Mutating a minibinder against a bacterial acetyltransferase

The target was a bacterial acetyltransferase, or possibly one domain of it: MNYRLQRAVTDNLPQVLPLVQAYHLFENIQMTDESRNQAVGRLLSDSSLGGIWLIVVDTAISGYIALTFGYSIEFGGKDAFIDEFYIRPEFRGQGLGKHTLSQIQQEAKLLNIRALHLEVARLNTRAQKLYAQTNFQTRNKYMLMSARLT

The starting design was a 92-residue minibinder: MKNEVKLLKKEKIKVKFKGFEFLLTGTAYTYKNSKGEEKKAAFIIAKALKKDPKAEKLLNKNVKEAMKKYAEEFKGYDEIYLAVAEAKGSKN

A model of the two together, with the target as the first chain:
């Protein structure tokens, strides 16, 4: 089994878009097709915003992981948020999630990213255990809050 | 930074196999590649309307043949991609 992370570029839009749409359908993420296509296209074409990596096993694309970049005073440099992480159903149960989380940390180090963040549902104990096994630590004193500005 | 991805159409069809219903959604769009060339692309996503292990097995086999037939509507496009999505209804 040959595993690699392949950073997607604009020419990979035909491989990336259907995966993102499948993930959004499963998670019931509400976006128009136009907004989704625009956001994905921007993330592929502007490397300063972040990146999307295709998870490739042998010759098959098994999923993707998307990072969005920030700049943190607290961490003294670039940081990143795991914005989306999706493995196609037929590729689950093979340890790809854990391996991908380890490999994306190595990719982030090469990009001079000092910290990698994520959010996980409180009831998703399986994902929480997976993240803990790959060096993520819960920040129990804090919670994520959002205000929609559009 | 300009967004060059333009939606052309989105269509849905239902198919039935062995008592289960599946929704096939075809999405067509254009984008500009790294060389500035406008490309025409489509993808078809299939999903079961109800979560069931038997339906998921059919999704990876018989429904893929239906997706290939549906993909013929996009003949001549630069890229045609087929994918499956999970049925909602799990406890996750």
């Amino acid at each position: 089994m040959n595993y690699r992370l392949q950073r997607a570029v604009t020419d990979n839009l035909p491989q990336v878009l259907p995966l993102v749409q499948a993930y959004h359908l499963f998670e019931n993420i509400q976006m128009t097709d136009e907004s989704r296509n625009q956001a994905v296209g921007r993330l592929l074409s502007d490397s300063s915003l972040g990146g999307i990596w295709l998870i490739v096993v042998d010759t098959a694309i098994s999923g993707y992981i998307a990072l969005t970049f920030g700049y943190s005073i607290e961490f003294g440099g670039k940081d990143a948020f795991i914005d989306e992480f999706y493995i196609r159903p037929e590729f689950r149960g093979q340890g790809l999630g854990k391996h991908t989380l380890s490999q994306i940390q190595q990719e982030a180090k090469l990009l001079n990213i000092r910290a990698l963040h994520l959010e996980v549902a409180r009831l998703n104990t399986r994902a929480q255990k997976l993240y803990a096994q790959t060096n993520f630590q819960t920040r129990n004193k804090y919670m994520l809050m959002s205000a929609r500005l559009t | 930074m300009k967004n060059e991805v333009k939606l052309l159409k989105k269509e849905k069809i239902k198919v039935k196999f062995k008592g289960f219903e599946f929704l096939l959604t075809g999405t067509a769009y254009t984008y500009k590649n790294s060389k500035g060339e406008e490309k025409k692309a489509a993808f078809i996503i299939a999903k079961a309307l109800k979560k069931d292990p038997k339906a998921e097995k059919l999704l990876n086999k018989n429904v893929k043949e239906a997706m290939k037939k549906y993909a013929e509507e996009f003949k001549g496009y630069d890229e045609i991609y087929l994918a499956v999505a999970e049925a909602k209804g799990s406890k996750n």

The site was a mostly helical face of the target. Leu13, Pro14, Leu17, Pro18, Ala22, Leu25 and Phe26 formed a nonpolar stripe, bordered by polar residues including Asp11, Gln21, Asp33, Asn37 and Arg92. The binder covered it with four strands and their adjoining loops. All structures and outcomes here came from computation, with no laboratory measurement behind them. Each round mutated the working design, meaning the best one so far.

Round 1 tried p.Leu7Lys in the binder's first strand, where leucine lay against target Asp33. The mutation was predicted to destabilize the complex and was dropped. Although a lysine could in principle pair with aspartate, this one made no lasting target contact, and the binder sat differently. The leucine's packing may have helped set its orientation.

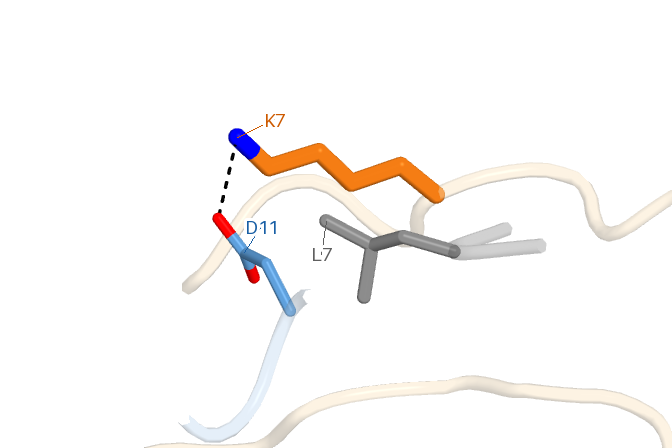
Binder p.Leu7Lys and target Asp11, with the old binder overlaid on the new pose, the old side chain in gray, the new one in orange and the target in blue. Dashes in these pictures mark polar contacts in a single prediction; the discussion ignores those that don't recur across predictions.

Round 2 placed p.Ala41Arg in the third strand, at an alanine that only grazed target Pro14. This was predicted to be strongly deleterious, and the binder could no longer be placed reliably. There was probably too little room for a long, charged side chain against the nonpolar stripe.

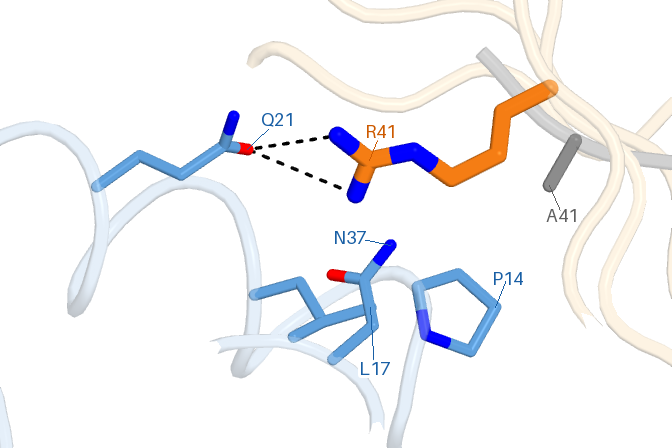
Binder p.Ala41Arg with target Pro14, Leu17, Gln21 and Asn37.

Round 3 combined p.Phe43Tyr in the third strand with p.Glu79Arg in the fourth. The phenylalanine had covered target Leu17, Pro18 and Gln21, and the glutamate had rested on target Pro14. The pair was predicted to destabilize the complex greatly. Both new residues kept those partners, and the tyrosine added a hydrogen bond to Gln21. Elsewhere, binder Asn60, Tyr81 and Lys88 picked up target Glu90, Pro14 and Phe26, respectively, while binder Ala85 lost target Ala22. These contacts did not explain the result, and neither mutation could be blamed alone.

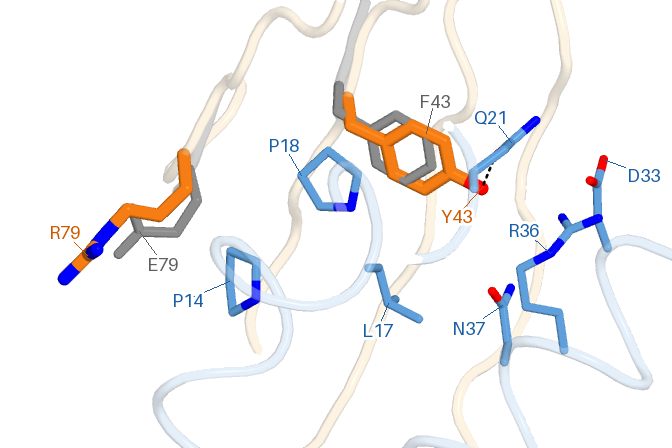
Binder p.Phe43Tyr and p.Glu79Arg with target residues including Pro14, Leu17, Pro18 and Gln21.

In round 4, p.Lys10Phe replaced a first-strand lysine that lay against target Asp33 and formed a salt bridge with it. A strongly deleterious effect was predicted, with no dependable binding arrangement. The likely cause was the lost charge pair, which an aromatic ring could not replace.

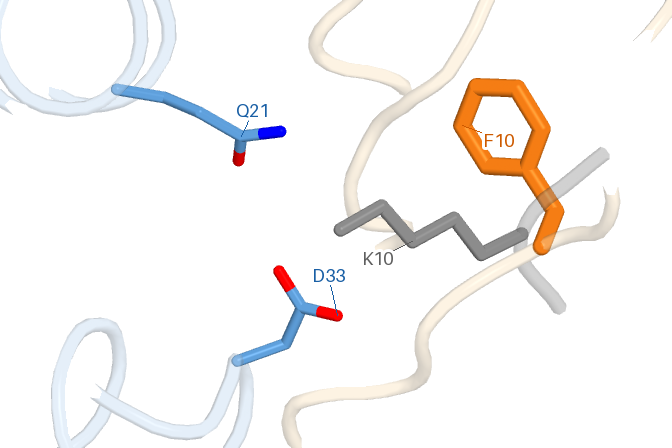
Binder p.Lys10Phe, overlaid on the earlier pose, with target Gln21 and Asp33.

Round 5 made p.Ile45Ser in the third strand, where isoleucine nestled among target Pro18, Gln21, Ala22 and Leu25. It was predicted to destabilize the complex severely. The binder's placement became uncertain, presumably because a small, polar serine could not fill this largely hydrophobic patch.

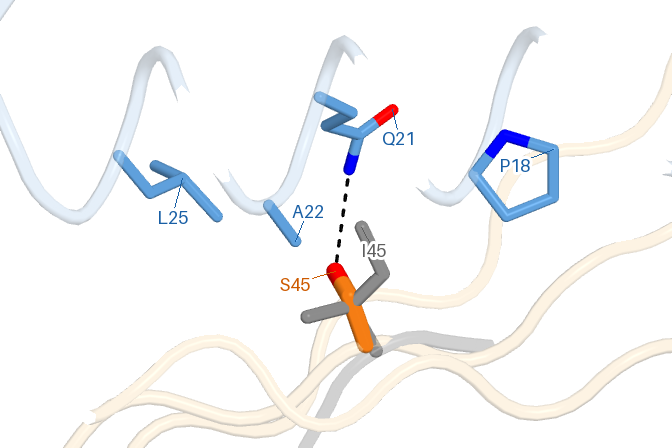
Binder p.Ile45Ser with target Pro18, Gln21, Ala22 and Leu25.

Round 6 paired p.Tyr31Asn with p.Glu86Phe. The second-strand tyrosine had touched target Leu13 and Pro14, while the loop glutamate had met target Phe26 and Pro89 and formed a salt bridge with Arg92. Together they were predicted to be highly deleterious, and no trustworthy pose emerged. Losing the aromatic packing, the charge pair or both could have been responsible.

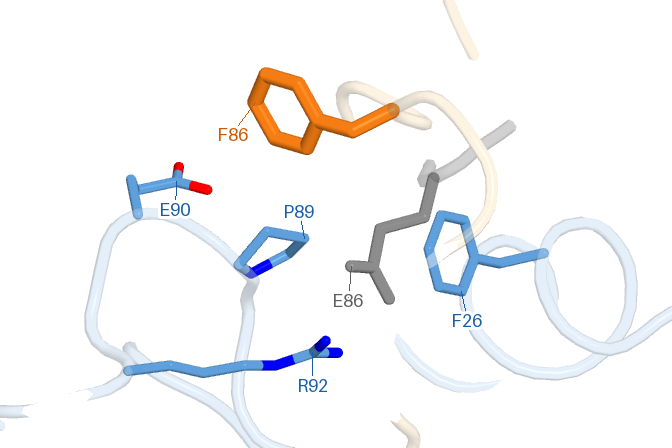
Binder p.Glu86Phe with target Phe26, Pro89, Glu90 and Arg92.

Round 7 joined p.Thr30Ser, at a second-strand position with no persistent target contact, to p.Glu86Gln, at the partner of target Arg92. The combination was predicted to destabilize the complex. Ser30 likewise stayed off the target, and Gln86 kept target Pro89 but lost Phe26 and the salt bridge. Since glutamine is nearly glutamate's shape, the missing charge was a plausible cause, though the serine might have affected the strand.

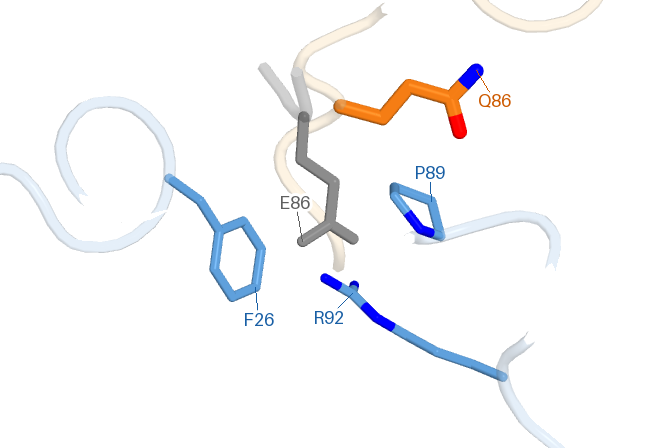
Binder p.Glu86Gln with target Phe26, Pro89 and Arg92.

Round 8 introduced p.Asn3Thr in the binder's N-terminal loop, where asparagine touched target Gln38. This was predicted to be about neutral, so the starting sequence remained the working design. The threonine touched target Thr10 instead, suggesting that this loop could trade one peripheral contact for another at little cost.

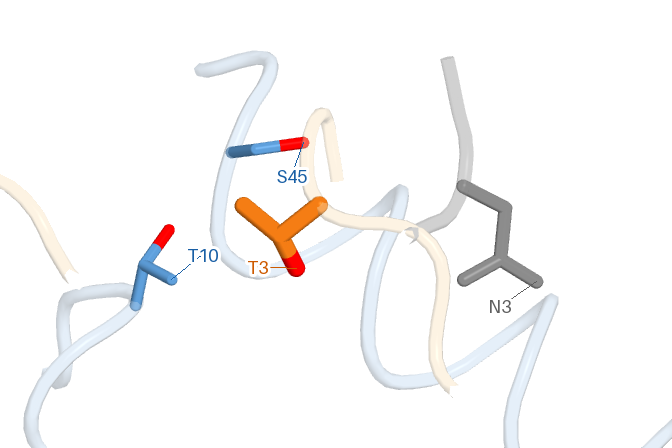
Binder p.Asn3Thr with target Thr10 and Ser45, the old binder overlaid on the new pose.

Round 9 made p.Val5Ile in the same loop, at a valine lying against target Leu13 and Asn37. The mutation was predicted to stabilize the complex and entered the working design. Isoleucine kept both partners, and its extra carbon probably filled the space better while preserving valine's branching next to the backbone.

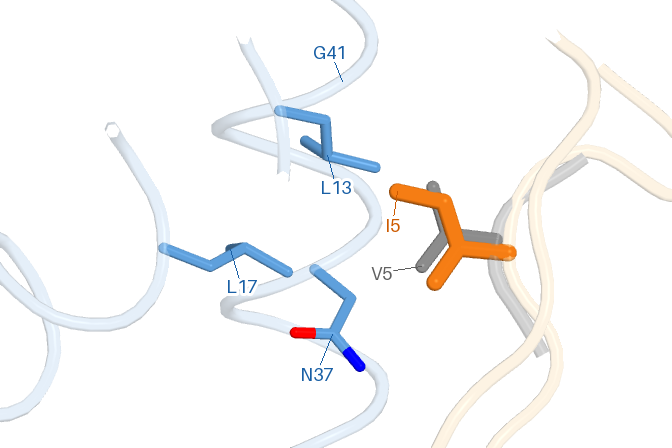
Binder p.Val5Ile with target Leu13, Leu17, Asn37 and Gly41.

Round 10 combined p.Glu79His, at the glutamate on target Pro14, with p.Ala87Ile, at a loop alanine that brushed target Phe26. The pair was predicted to be beneficial, and both were carried forward. His79 stayed on Pro14, Ile87 still only brushed Phe26, and binder Ile45 lost contact with target Leu25. A ring may have suited the proline better than a carboxylate, but the contacts offered no clear explanation or way to divide the credit.

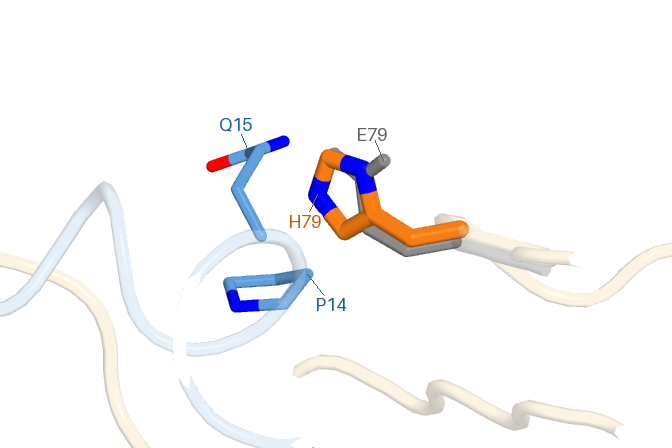
Binder p.Glu79His with target Pro14 and Gln15.

Round 11 tried p.Tyr29Gly with p.Glu86Lys. The second-strand tyrosine had covered target Leu13 and Leu17, and the glutamate had paired with target Arg92 beside Phe26 and Pro89. Severe destabilization was predicted, leaving the binder's position unresolved. Glycine removed the ring and may have loosened the strand, while lysine could have repelled the arginine.

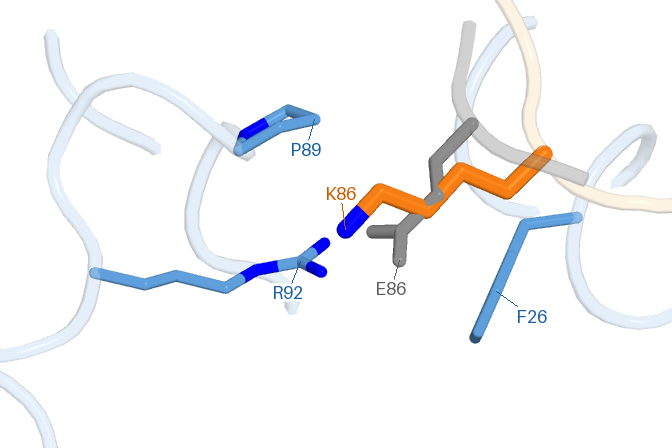
Binder p.Glu86Lys, overlaid on the earlier pose, with target Phe26, Pro89 and Arg92.

In round 12, p.Ile87Asp changed the loop residue that skimmed target Phe26. It was predicted to be deleterious, so isoleucine stayed. Aspartate made no consistent target contact, suggesting that a negative charge was a poorer neighbor for the aromatic ring, even at the interface's edge.

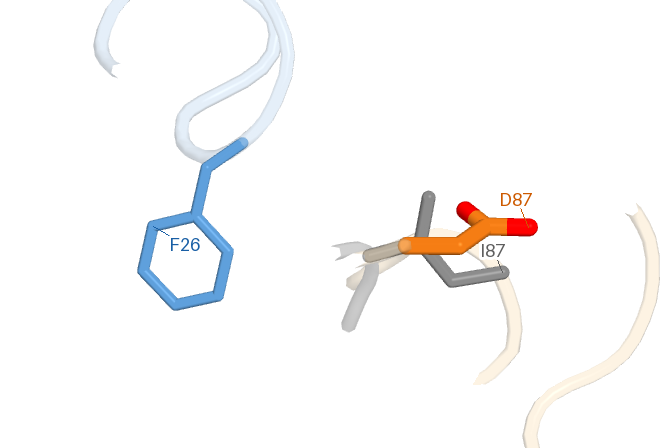
Binder p.Ile87Asp with target Phe26.

Round 13 applied p.Ile5Leu to the isoleucine resting on target Leu13 and Asn37. The swap was predicted to destabilize the complex greatly, and it gave no reliable pose. Leucine matches isoleucine in size but branches one carbon farther out than either isoleucine or valine, so shape apparently mattered here beyond hydrophobicity.

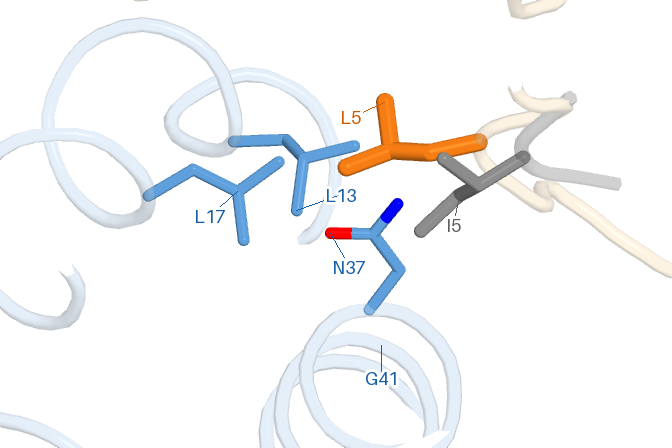
Binder p.Ile5Leu, overlaid on the earlier pose, with target Leu13, Leu17, Asn37 and Gly41.

Round 14 coupled p.Tyr29Arg, at the ring over target Leu13 and Leu17, with p.Ile87Leu, at the light contact with target Phe26. The prediction was strongly deleterious, with no convincing placement of the binder. Putting a charge against the leucines seemed the likelier cause, although neither mutation was tested alone.

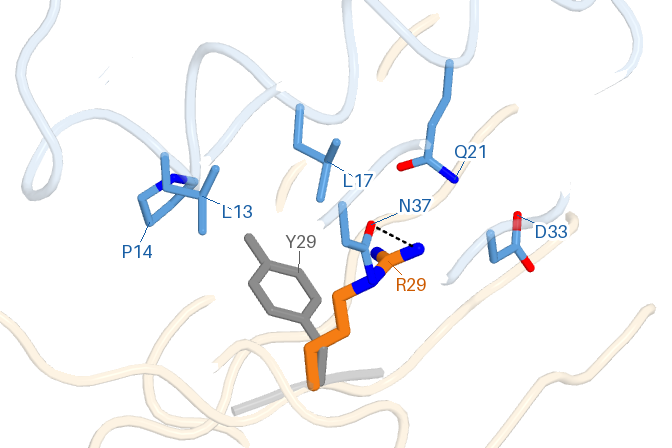
Binder p.Tyr29Arg with target residues including Leu13, Pro14 and Leu17.

Round 15 made p.Tyr81Glu in the fourth strand, where tyrosine lay on target Pro18. It was predicted to be beneficial and joined the working design. Glutamate kept the Pro18 contact, perhaps through the nonpolar stem of its side chain. A slimmer residue may have fitted more easily, but the unchanged partner left the gain unexplained.

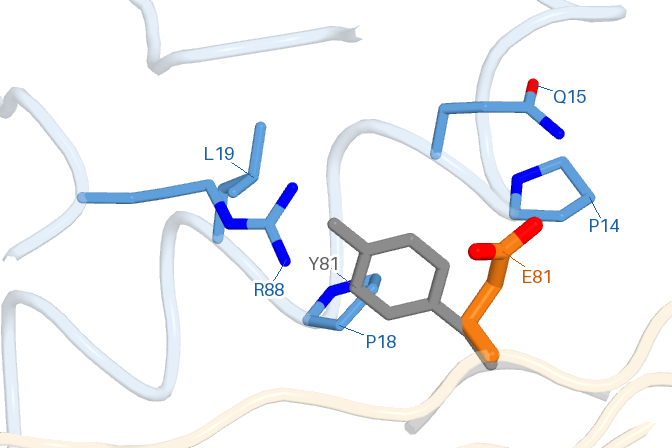
Binder p.Tyr81Glu with target Pro14, Gln15, Pro18, Leu19 and Arg88.

Round 16 tried p.His79Tyr at the histidine on target Pro14. The effect was predicted to be roughly neutral, and histidine was retained. Tyrosine touched the same proline, so either ring appeared to serve.

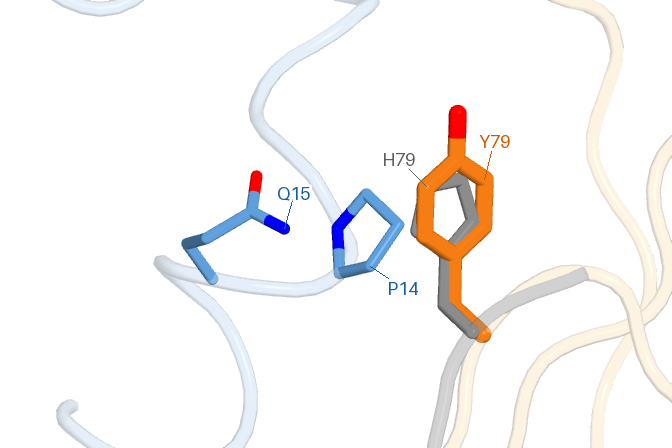
Binder p.His79Tyr with target Pro14 and Gln15.

The best design overall carried p.Val5Ile, p.Glu79His, p.Tyr81Glu and p.Ala87Ile: MKNEIKLLKKEKIKVKFKGFEFLLTGTAYTYKNSKGEEKKAAFIIAKALKKDPKAEKLLNKNVKEAMKKYAEEFKGYDHIELAVAEIKGSKN

It was predicted to form a far more stable complex than the starting design, and its interface was modelled with confidence. Some unmutated binder residues had also shifted. Asn3 formed a hydrogen bond with target Ser45, Ile45 again reached target Leu25, and Lys88 lay against target Phe26 while forming a salt bridge with target Glu27.

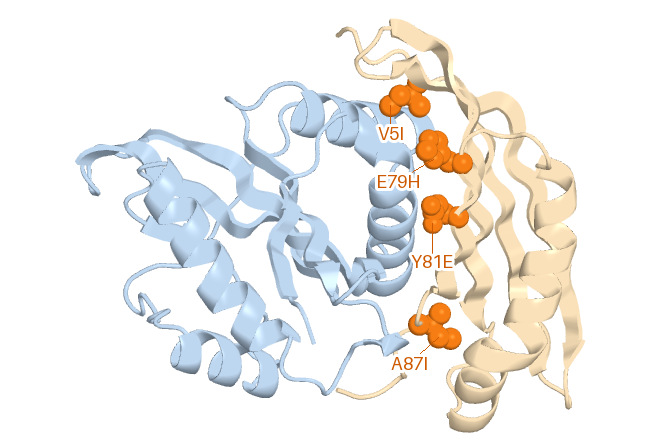
The whole final complex, with the target in pale blue, the binder in pale orange and the side chains that differ from the start as orange spheres.

For this target, the predictions favored close, nonpolar coverage of the helical stripe. On the binder, that meant aromatic rings at 29, 31 and 43, a bulky aliphatic residue at 45, a small one at 41 and a beta-branched one at 5, preferably isoleucine. The case for those aromatics rested on their contacts and on paired mutations only. Histidine or tyrosine suited 79, glutamate was preferred to tyrosine at 81, and isoleucine to aspartate at 87.

Around the stripe, the predictions favored keeping binder Lys10 opposite target Asp33 and, on paired evidence, binder Glu86 opposite target Arg92. They argued against breaking those charge pairs, putting a long positive side chain at 7 or 41, making 45 small and polar, or treating leucine as interchangeable with isoleucine at 5.